Designing a minibinder against a bacterial endonuclease

The target, a bacterial endonuclease: MQNQSYMYFVANAYNTVLYVGVTNNLIRRIYEHKNKLIKGFTQKYNVDRLVYYEIFDTIVLAIEREKQIKGWSRNKKNDLVNSFNSNWNDLYQSIL

The starting binder, 79 residues long: EEVKIEAEFDENGRLIINIKLPKKVTVTVGKYNFPLPGGSRVIIGAPEMKKLSKKERKKKGKKLEKKLKKEIKKELKKQ

Predicted starting complex, target first:
Amino acid sequence: MQNQSYMYFVANAYNTVLYVGVTNNLIRRIYEHKNKLIKGFTQKYNVDRLVYYEIFDTIVLAIEREKQIKGWSRNKKNDLVNSFNSNWNDLYQSIL
Amino acid sequence: EEVKIEAEFDENGRLIINIKLPKKVTVTVGKYNFPLPGGSRVIIGAPEMKKLSKKERKKKGKKLEKKLKKEIKKELKKQ
């Protein structure tokens, strides 16, 4: 499979905390979040449920998207999840 | 200068958007803003679409295409 770039959201169990990230390997990155292999905010607050993602042909596009989204209000980020994953299900199993 | 937009929901719960624009514009897809420099492909996870028939997915994709074309034409006219 061709290398792709991803912008993604992870949430805690209660969907009260949301983290925006970029990676070239979404499956591995979410595995790392779930196993607390990434020290910092997401590890501290158990933020490991994949609730939204976008795939881009280049890392530059994914990074530009991440920068745009990090400037949004939480409500605007919620609008993205609600548009495509209204139940806020953990999407990890669907990308394996 | 050619504007091409294709949108489809596939059987794997993904929204696939292919966009070709003659210049960089910001495009709204629902509540999104994309800085699209032309020749872009964006895929969005849309797991709720797995429950839909092929016919329903095609109908939703064409509806989205029409919205995108309308909004892009508006943006291009501003310039």

All structures and outcomes below were predicted by computer, and none was tested by experiment.

Design 1. The read on Leu15→Trp was a predicted loss in affinity relative to the starting binder, which served as the first running best. Leu15, on the binder's second strand, had rested against Phe84 in a target helix. With tryptophan there, the binder could not be placed on the target with confidence. Both side chains are hydrophobic, so the bulk of the indole ring was a plausible cause. The swap was dropped.

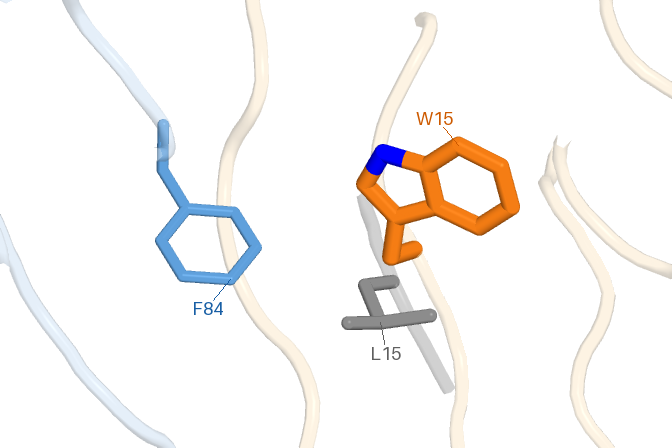
Leu15→Trp beside target Phe84, with the old side chain in gray, the new one in orange and the target residue in blue. Throughout, dashed lines are the polar contacts of just the one model drawn; the discussion ignores those that don't recur across predictions.

Design 2. Under Gly45→Asp, computed affinity for the target went down. Gly45, on the binder's fifth strand, had formed a backbone-to-backbone hydrogen bond with Tyr53 on a target strand, and the variant had no reliable bound arrangement. Glycine lets neighbouring chains approach closely, so a charged side chain may have crowded this strand pairing. Glycine stayed.

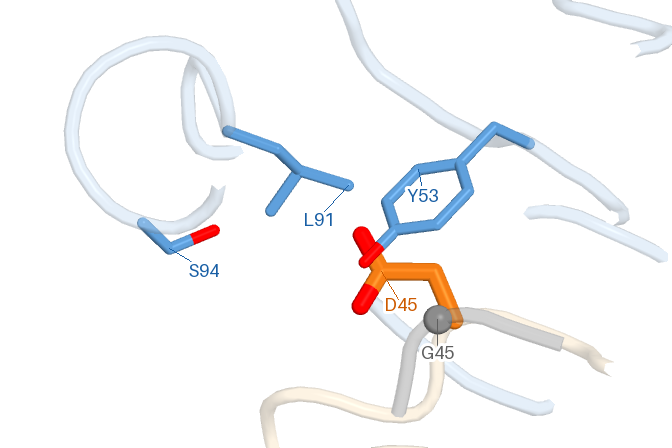
Gly45→Asp laid onto the earlier design's pose, with target Tyr53, Leu91 and Ser94.

Design 3. Carrying Ile43→Thr, the modelled complex appeared about as stable as the running best. Binder Ile43, also on the fifth strand, had shared a backbone hydrogen bond with target Ile55 and lain against that residue. Threonine did both as well. Like isoleucine, it branches at the β-carbon and suits a strand, but it offered no advantage and was not kept.

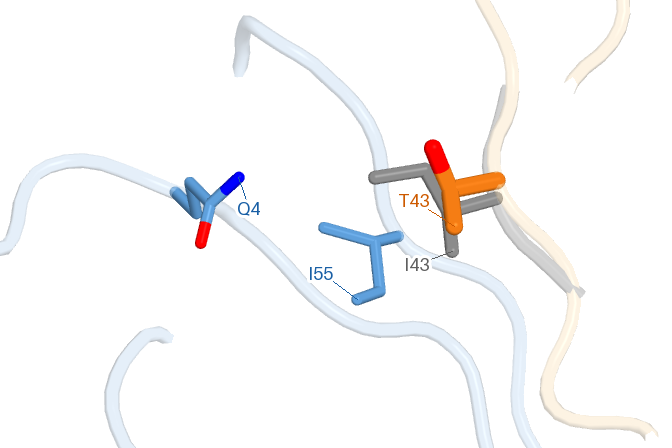
Ile43→Thr with target Gln4 and Ile55.

Design 4. When Ala46→Phe was made, the binder was predicted to bind worse. Ala46, in the binder loop just after the fifth strand, had touched target Phe84. Two aromatic rings can pack well together, but only if there is room for both. This variant's position on the target was uncertain, perhaps because the loop lacked that room, and alanine was retained.

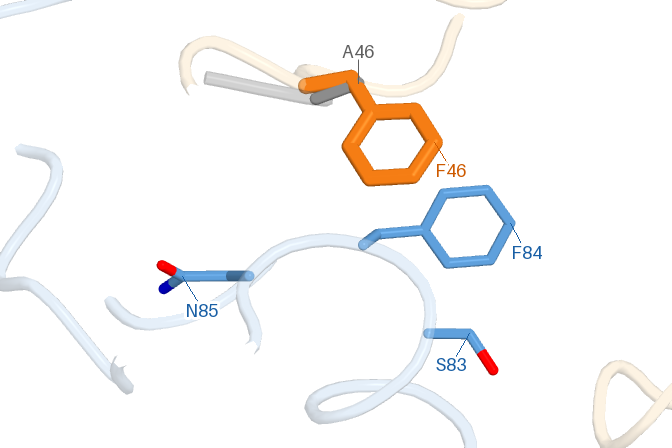
Ala46→Phe with target Ser83, Phe84 and Asn85.

Design 5. With the binder carrying Leu15→Glu, its expected affinity fell. Leucine had offered a nonpolar surface to target Phe84, whereas the glutamate variant gave no dependable model of the complex. Burying a carboxylate against a phenyl ring is costly, since it gives up water without gaining a polar partner. Together with the tryptophan result, this suggested that the position needed both moderate size and hydrophobicity. Leucine remained.

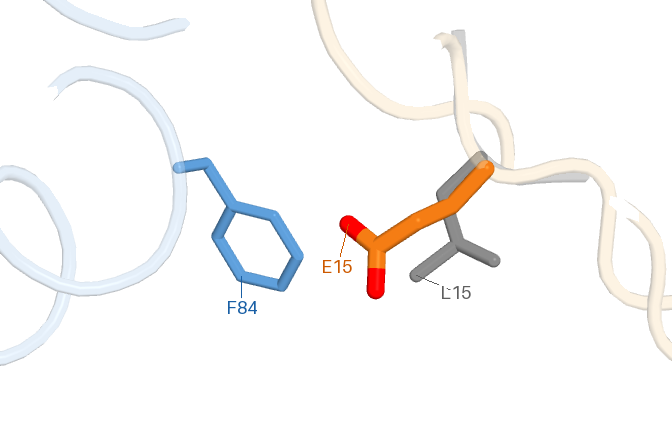
Leu15→Glu superimposed on the earlier design's pose, next to target Phe84.

Design 6. For Lys50→Met, the prediction pointed to a loss in affinity. Lys50, in the binder's first helix, had only grazed target Ser94, yet with methionine the binder no longer docked convincingly. So faint a contact did not explain the result. The starting binder was still the running best.

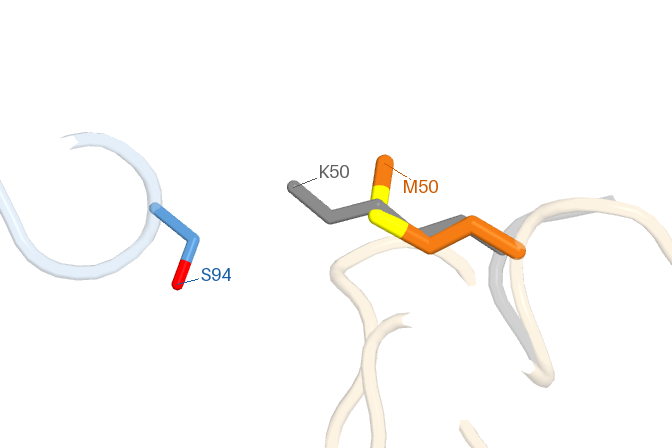
Lys50→Met near target Ser94.

Design 7. Under Pro35→Phe, predicted affinity went up sharply. Pro35, on the binder's fourth strand, had made only glancing contact with target Gln68. Phenylalanine settled against target Phe56 and against Leu61, Glu64 and Arg65 on a target helix. Elsewhere, binder Phe9 reached target Phe84, binder Lys24 met target Glu64, and binder Thr26 hydrogen-bonded to target Gln68. The ring probably filled a hollow lined by aromatic and aliphatic carbon, including the stems of the two charged side chains. Removing proline, which lacks a backbone NH, may also have helped the strand. This design became the running best.

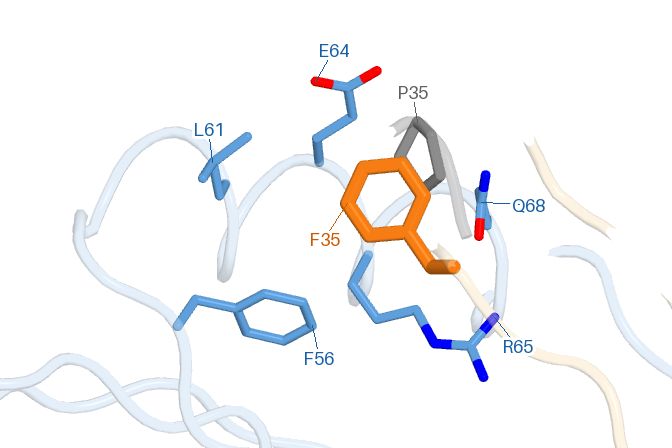
Pro35→Phe with target Phe56, Leu61, Glu64, Arg65 and Gln68, the old binder laid onto the new pose.

Design 8. With Phe35→Tyr, the computed complex looked about as stable as the running best. Tyrosine kept phenylalanine's contacts with target Phe56, Glu64 and Arg65 and added a hydrogen bond to Glu64, but no longer lay against Leu61. Binder Lys24 also left target Glu64, and binder Tyr32 lost its hydrogen bond and packing with target Tyr52. The gain and the losses seemed to cancel, and phenylalanine was carried forward.

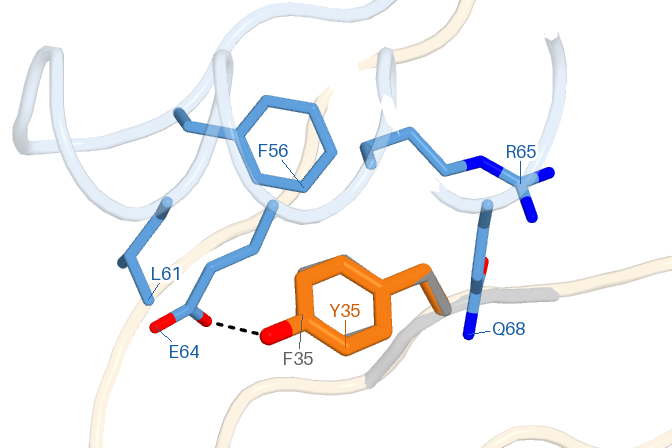
Phe35→Tyr among target Phe56, Leu61, Glu64, Arg65 and Gln68.

Design 9. Once Gly45→Lys was made, the binder was expected to bind far worse. Glycine had paired through its backbone with target Tyr53, while the lysine variant could not be positioned reliably. A negative and a positive side chain had now both done poorly here, which pointed to a shortage of space more than to the sign of the charge. The swap was discarded.

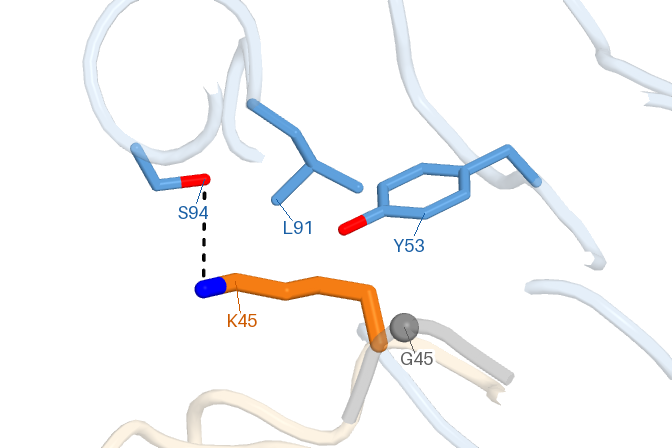
Gly45→Lys with target Tyr53, Leu91 and Ser94.

Design 10. When the binder carried Phe9→Asn, its modelled affinity fell steeply. In the running best, Phe9 on the binder's first strand leaned on target Phe84, and with asparagine no trustworthy bound structure emerged. A small polar amide is a poor substitute for a phenyl ring. The loss may have reflected the missing contact, damage to the binder's own hydrophobic core, or both. Phe9 stayed.

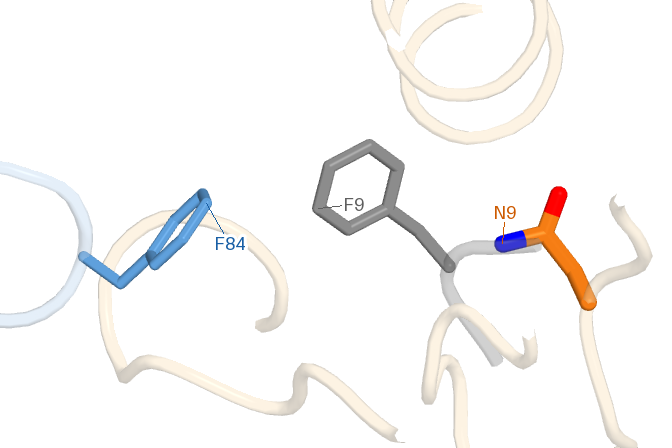
Phe9→Asn overlaid on the earlier design's pose, with target Phe84.

Design 11. The read on Ala46→Arg was a large predicted loss in affinity. Arginine still touched target Phe84, as alanine had, and binder Phe34 gained a contact there. However, binder Phe9 came away from that ring, binder Lys31 stopped packing against target Asp79, and binder Tyr32 lost its hydrogen bond to target Tyr52. Given the earlier result with phenylalanine, a likely interpretation was that bulk at position 46 disturbed the surrounding fit. Arginine was not adopted.

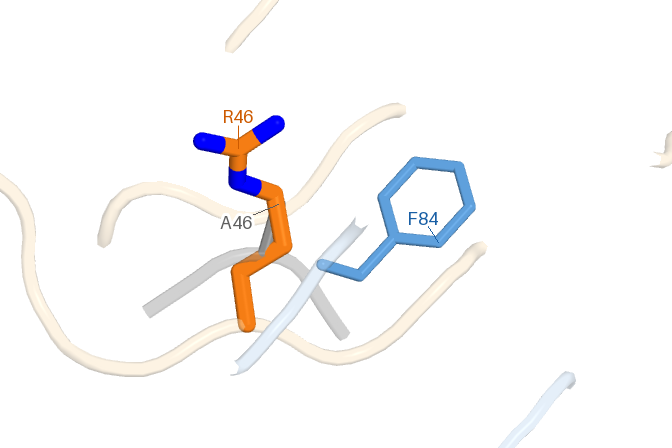
Ala46→Arg beside target Phe84.

Design 12. Under Tyr32→Met, computed affinity went up. Tyr32, on the binder's fourth strand, had hydrogen-bonded to target Tyr52 and Glu54 and pressed against Tyr52, Leu80, Ser83 and Phe84. Methionine kept only the Phe84 contact. Binder Phe34 gained a contact with that ring, while binder Phe9, Ala46 and Glu48 lost theirs. The contacts alone did not account for the improvement. Possibly the flexible, nonpolar methionine fitted with less strain and avoided the cost of stripping water from a hydroxyl group. This design, with Phe35 and Met32, became the running best.

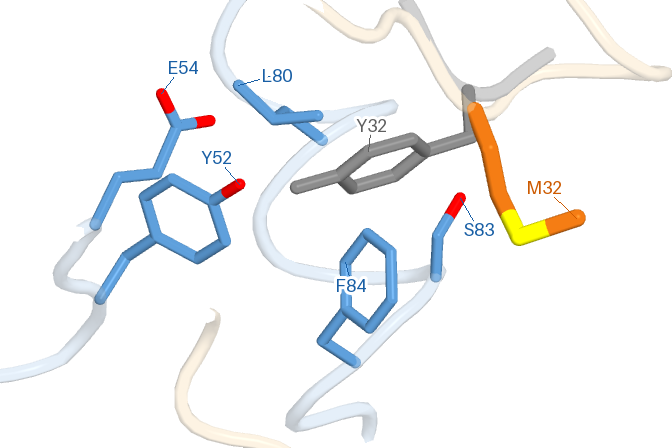
Tyr32→Met with target Tyr52, Glu54, Leu80, Ser83 and Phe84.

Design 13. Carrying Ile43→Thr, now alongside binder Phe35 and Met32, the complex was predicted to be about as stable as the running best. Threonine again preserved both the backbone hydrogen bond and the packing with target Ile55. Its tolerance at this position thus survived the changes on the fourth strand. Isoleucine was left in place.

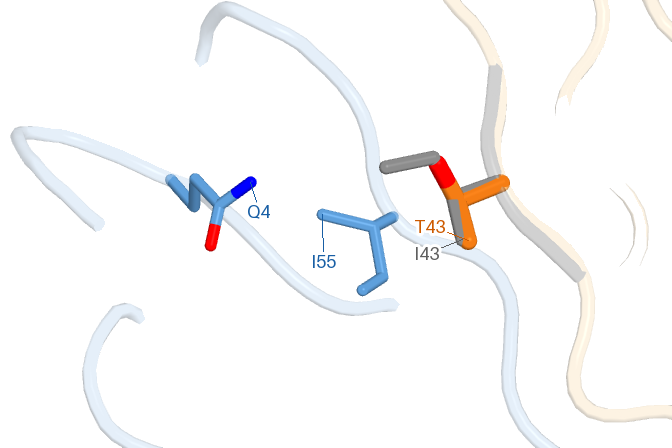
Ile43→Thr next to target Gln4 and Ile55.

Design 14. When Pro37→Val was made, the binder was expected to bind about equally well. Pro37, in a binder loop, had sat against target Phe56 and Leu61, and valine reached only Leu61. Binder Ser40 gained a hydrogen bond to target Asp57, while binder Glu48 lost one to the backbone of target Asn87. Either compact nonpolar residue apparently served, and proline stayed.

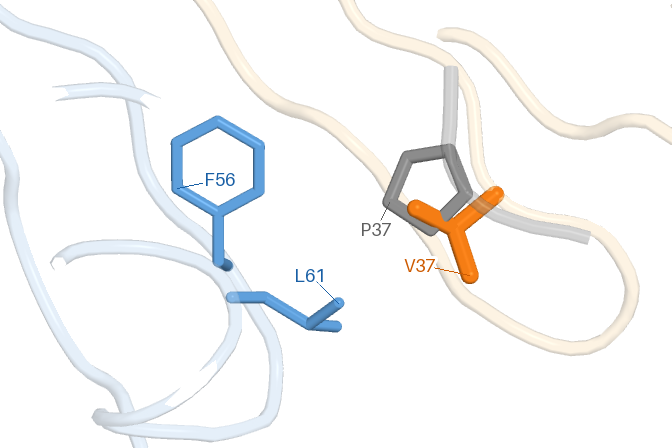
Pro37→Val with target Phe56 and Leu61.

Design 15. With the binder carrying Ile43→Gln, its predicted affinity held steady. Glutamine maintained the backbone pairing and the packing with target Ile55, although binder Glu48 lost its hydrogen bond to the backbone of target Asn87. Glutamine is polar and has no β-branch, so the contribution of position 43 seemed to come mainly from its backbone. The running best was unchanged.

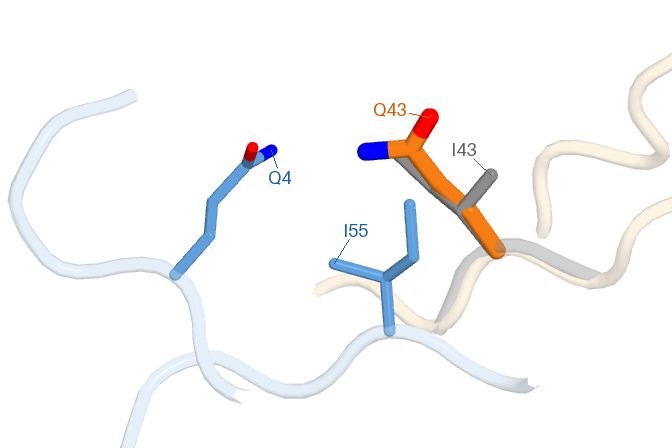
Ile43→Gln with target Gln4 and Ile55.

Design 16. For Thr26→Arg, the prediction indicated no real difference in affinity. Thr26, on the binder's third strand, had hydrogen-bonded to target Gln68, and the longer arginine lay against that residue instead. One modest interaction seemed to have replaced another, with no evident benefit from the added charge. Threonine was retained.

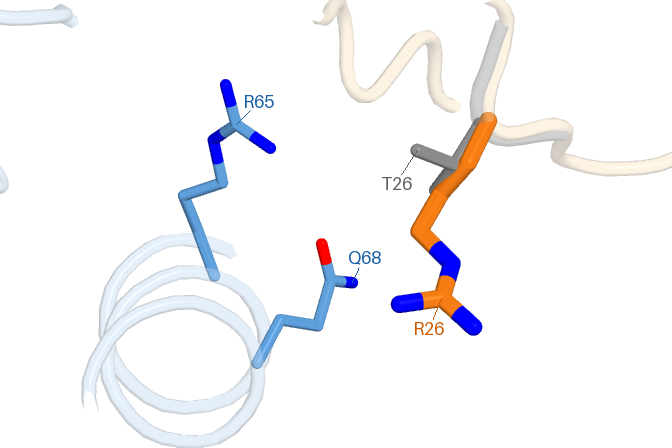
Thr26→Arg near target Arg65 and Gln68.

Design 17. Under Ile72→Ala, modelled affinity went up. Position 72 lay in the binder's second helix, where neither residue made a lasting contact with the target, so the interface offered no explanation. Alanine favors helices more than isoleucine does, and an indirect effect on the binder's fold was possible. The swap was kept.

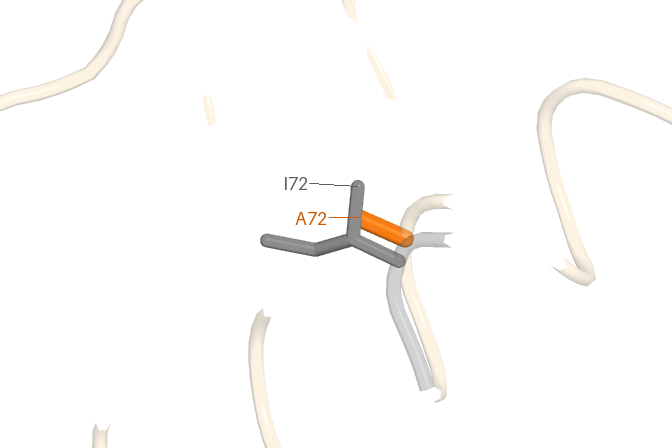
Ile72→Ala in the binder, with no target residue close enough to be drawn.

The best design overall carried Tyr32→Met/Pro35→Phe/Ile72→Ala. It was predicted to bind far better than the starting binder, and its interface was modelled with confidence.

Its sequence: EEVKIEAEFDENGRLIINIKLPKKVTVTVGKMNFFLPGGSRVIIGAPEMKKLSKKERKKKGKKLEKKLKKEAKKELKKQ

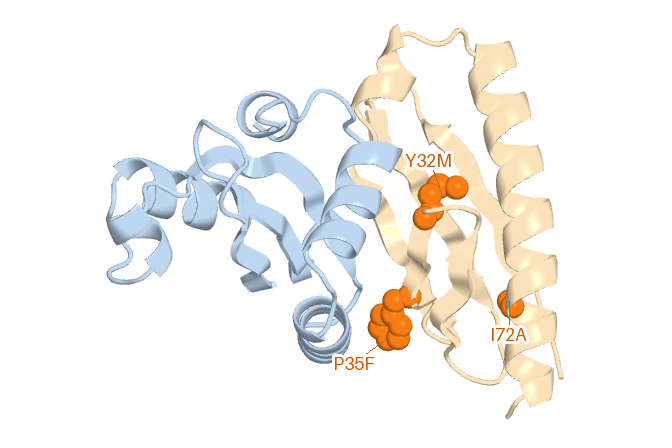
The whole final complex, with the target in pale blue, the binder in pale orange and the side chains that differ from the start as orange spheres.

The predictions favored, above all, an aromatic ring at binder position 35, where phenylalanine met target Phe56, Leu61, Glu64 and Arg65 and tyrosine did about as well. Nearby, binder position 37 accepted proline or valine. They also favored a nonpolar cluster around target Phe84, supplied in the final design by binder Leu15, Met32, Phe34 and Ile44, with methionine preferred over tyrosine at 32. Between these patches, binder positions 43 and 45 paired through their backbones with target Ile55 and Tyr53. Position 43 tolerated isoleucine, threonine or glutamine, whereas 45 did best as glycine.

Polar contacts completed the modelled interface, including a salt bridge from binder Lys24 to target Glu64 and hydrogen bonds from binder Thr26, Asn33, Arg41 and Glu48 to target Gln68, Arg65, Asp57 and Ser86, respectively. Of these binder positions only 26 was varied, and it accepted arginine. Away from the main contacts, the predictions preferred lysine to methionine at binder position 50 and alanine to isoleucine at 72. What they disfavored in the binder was proline at 35, a charged side chain at 45, a bulky one at 46, tryptophan or glutamate at 15, and asparagine in place of Phe9.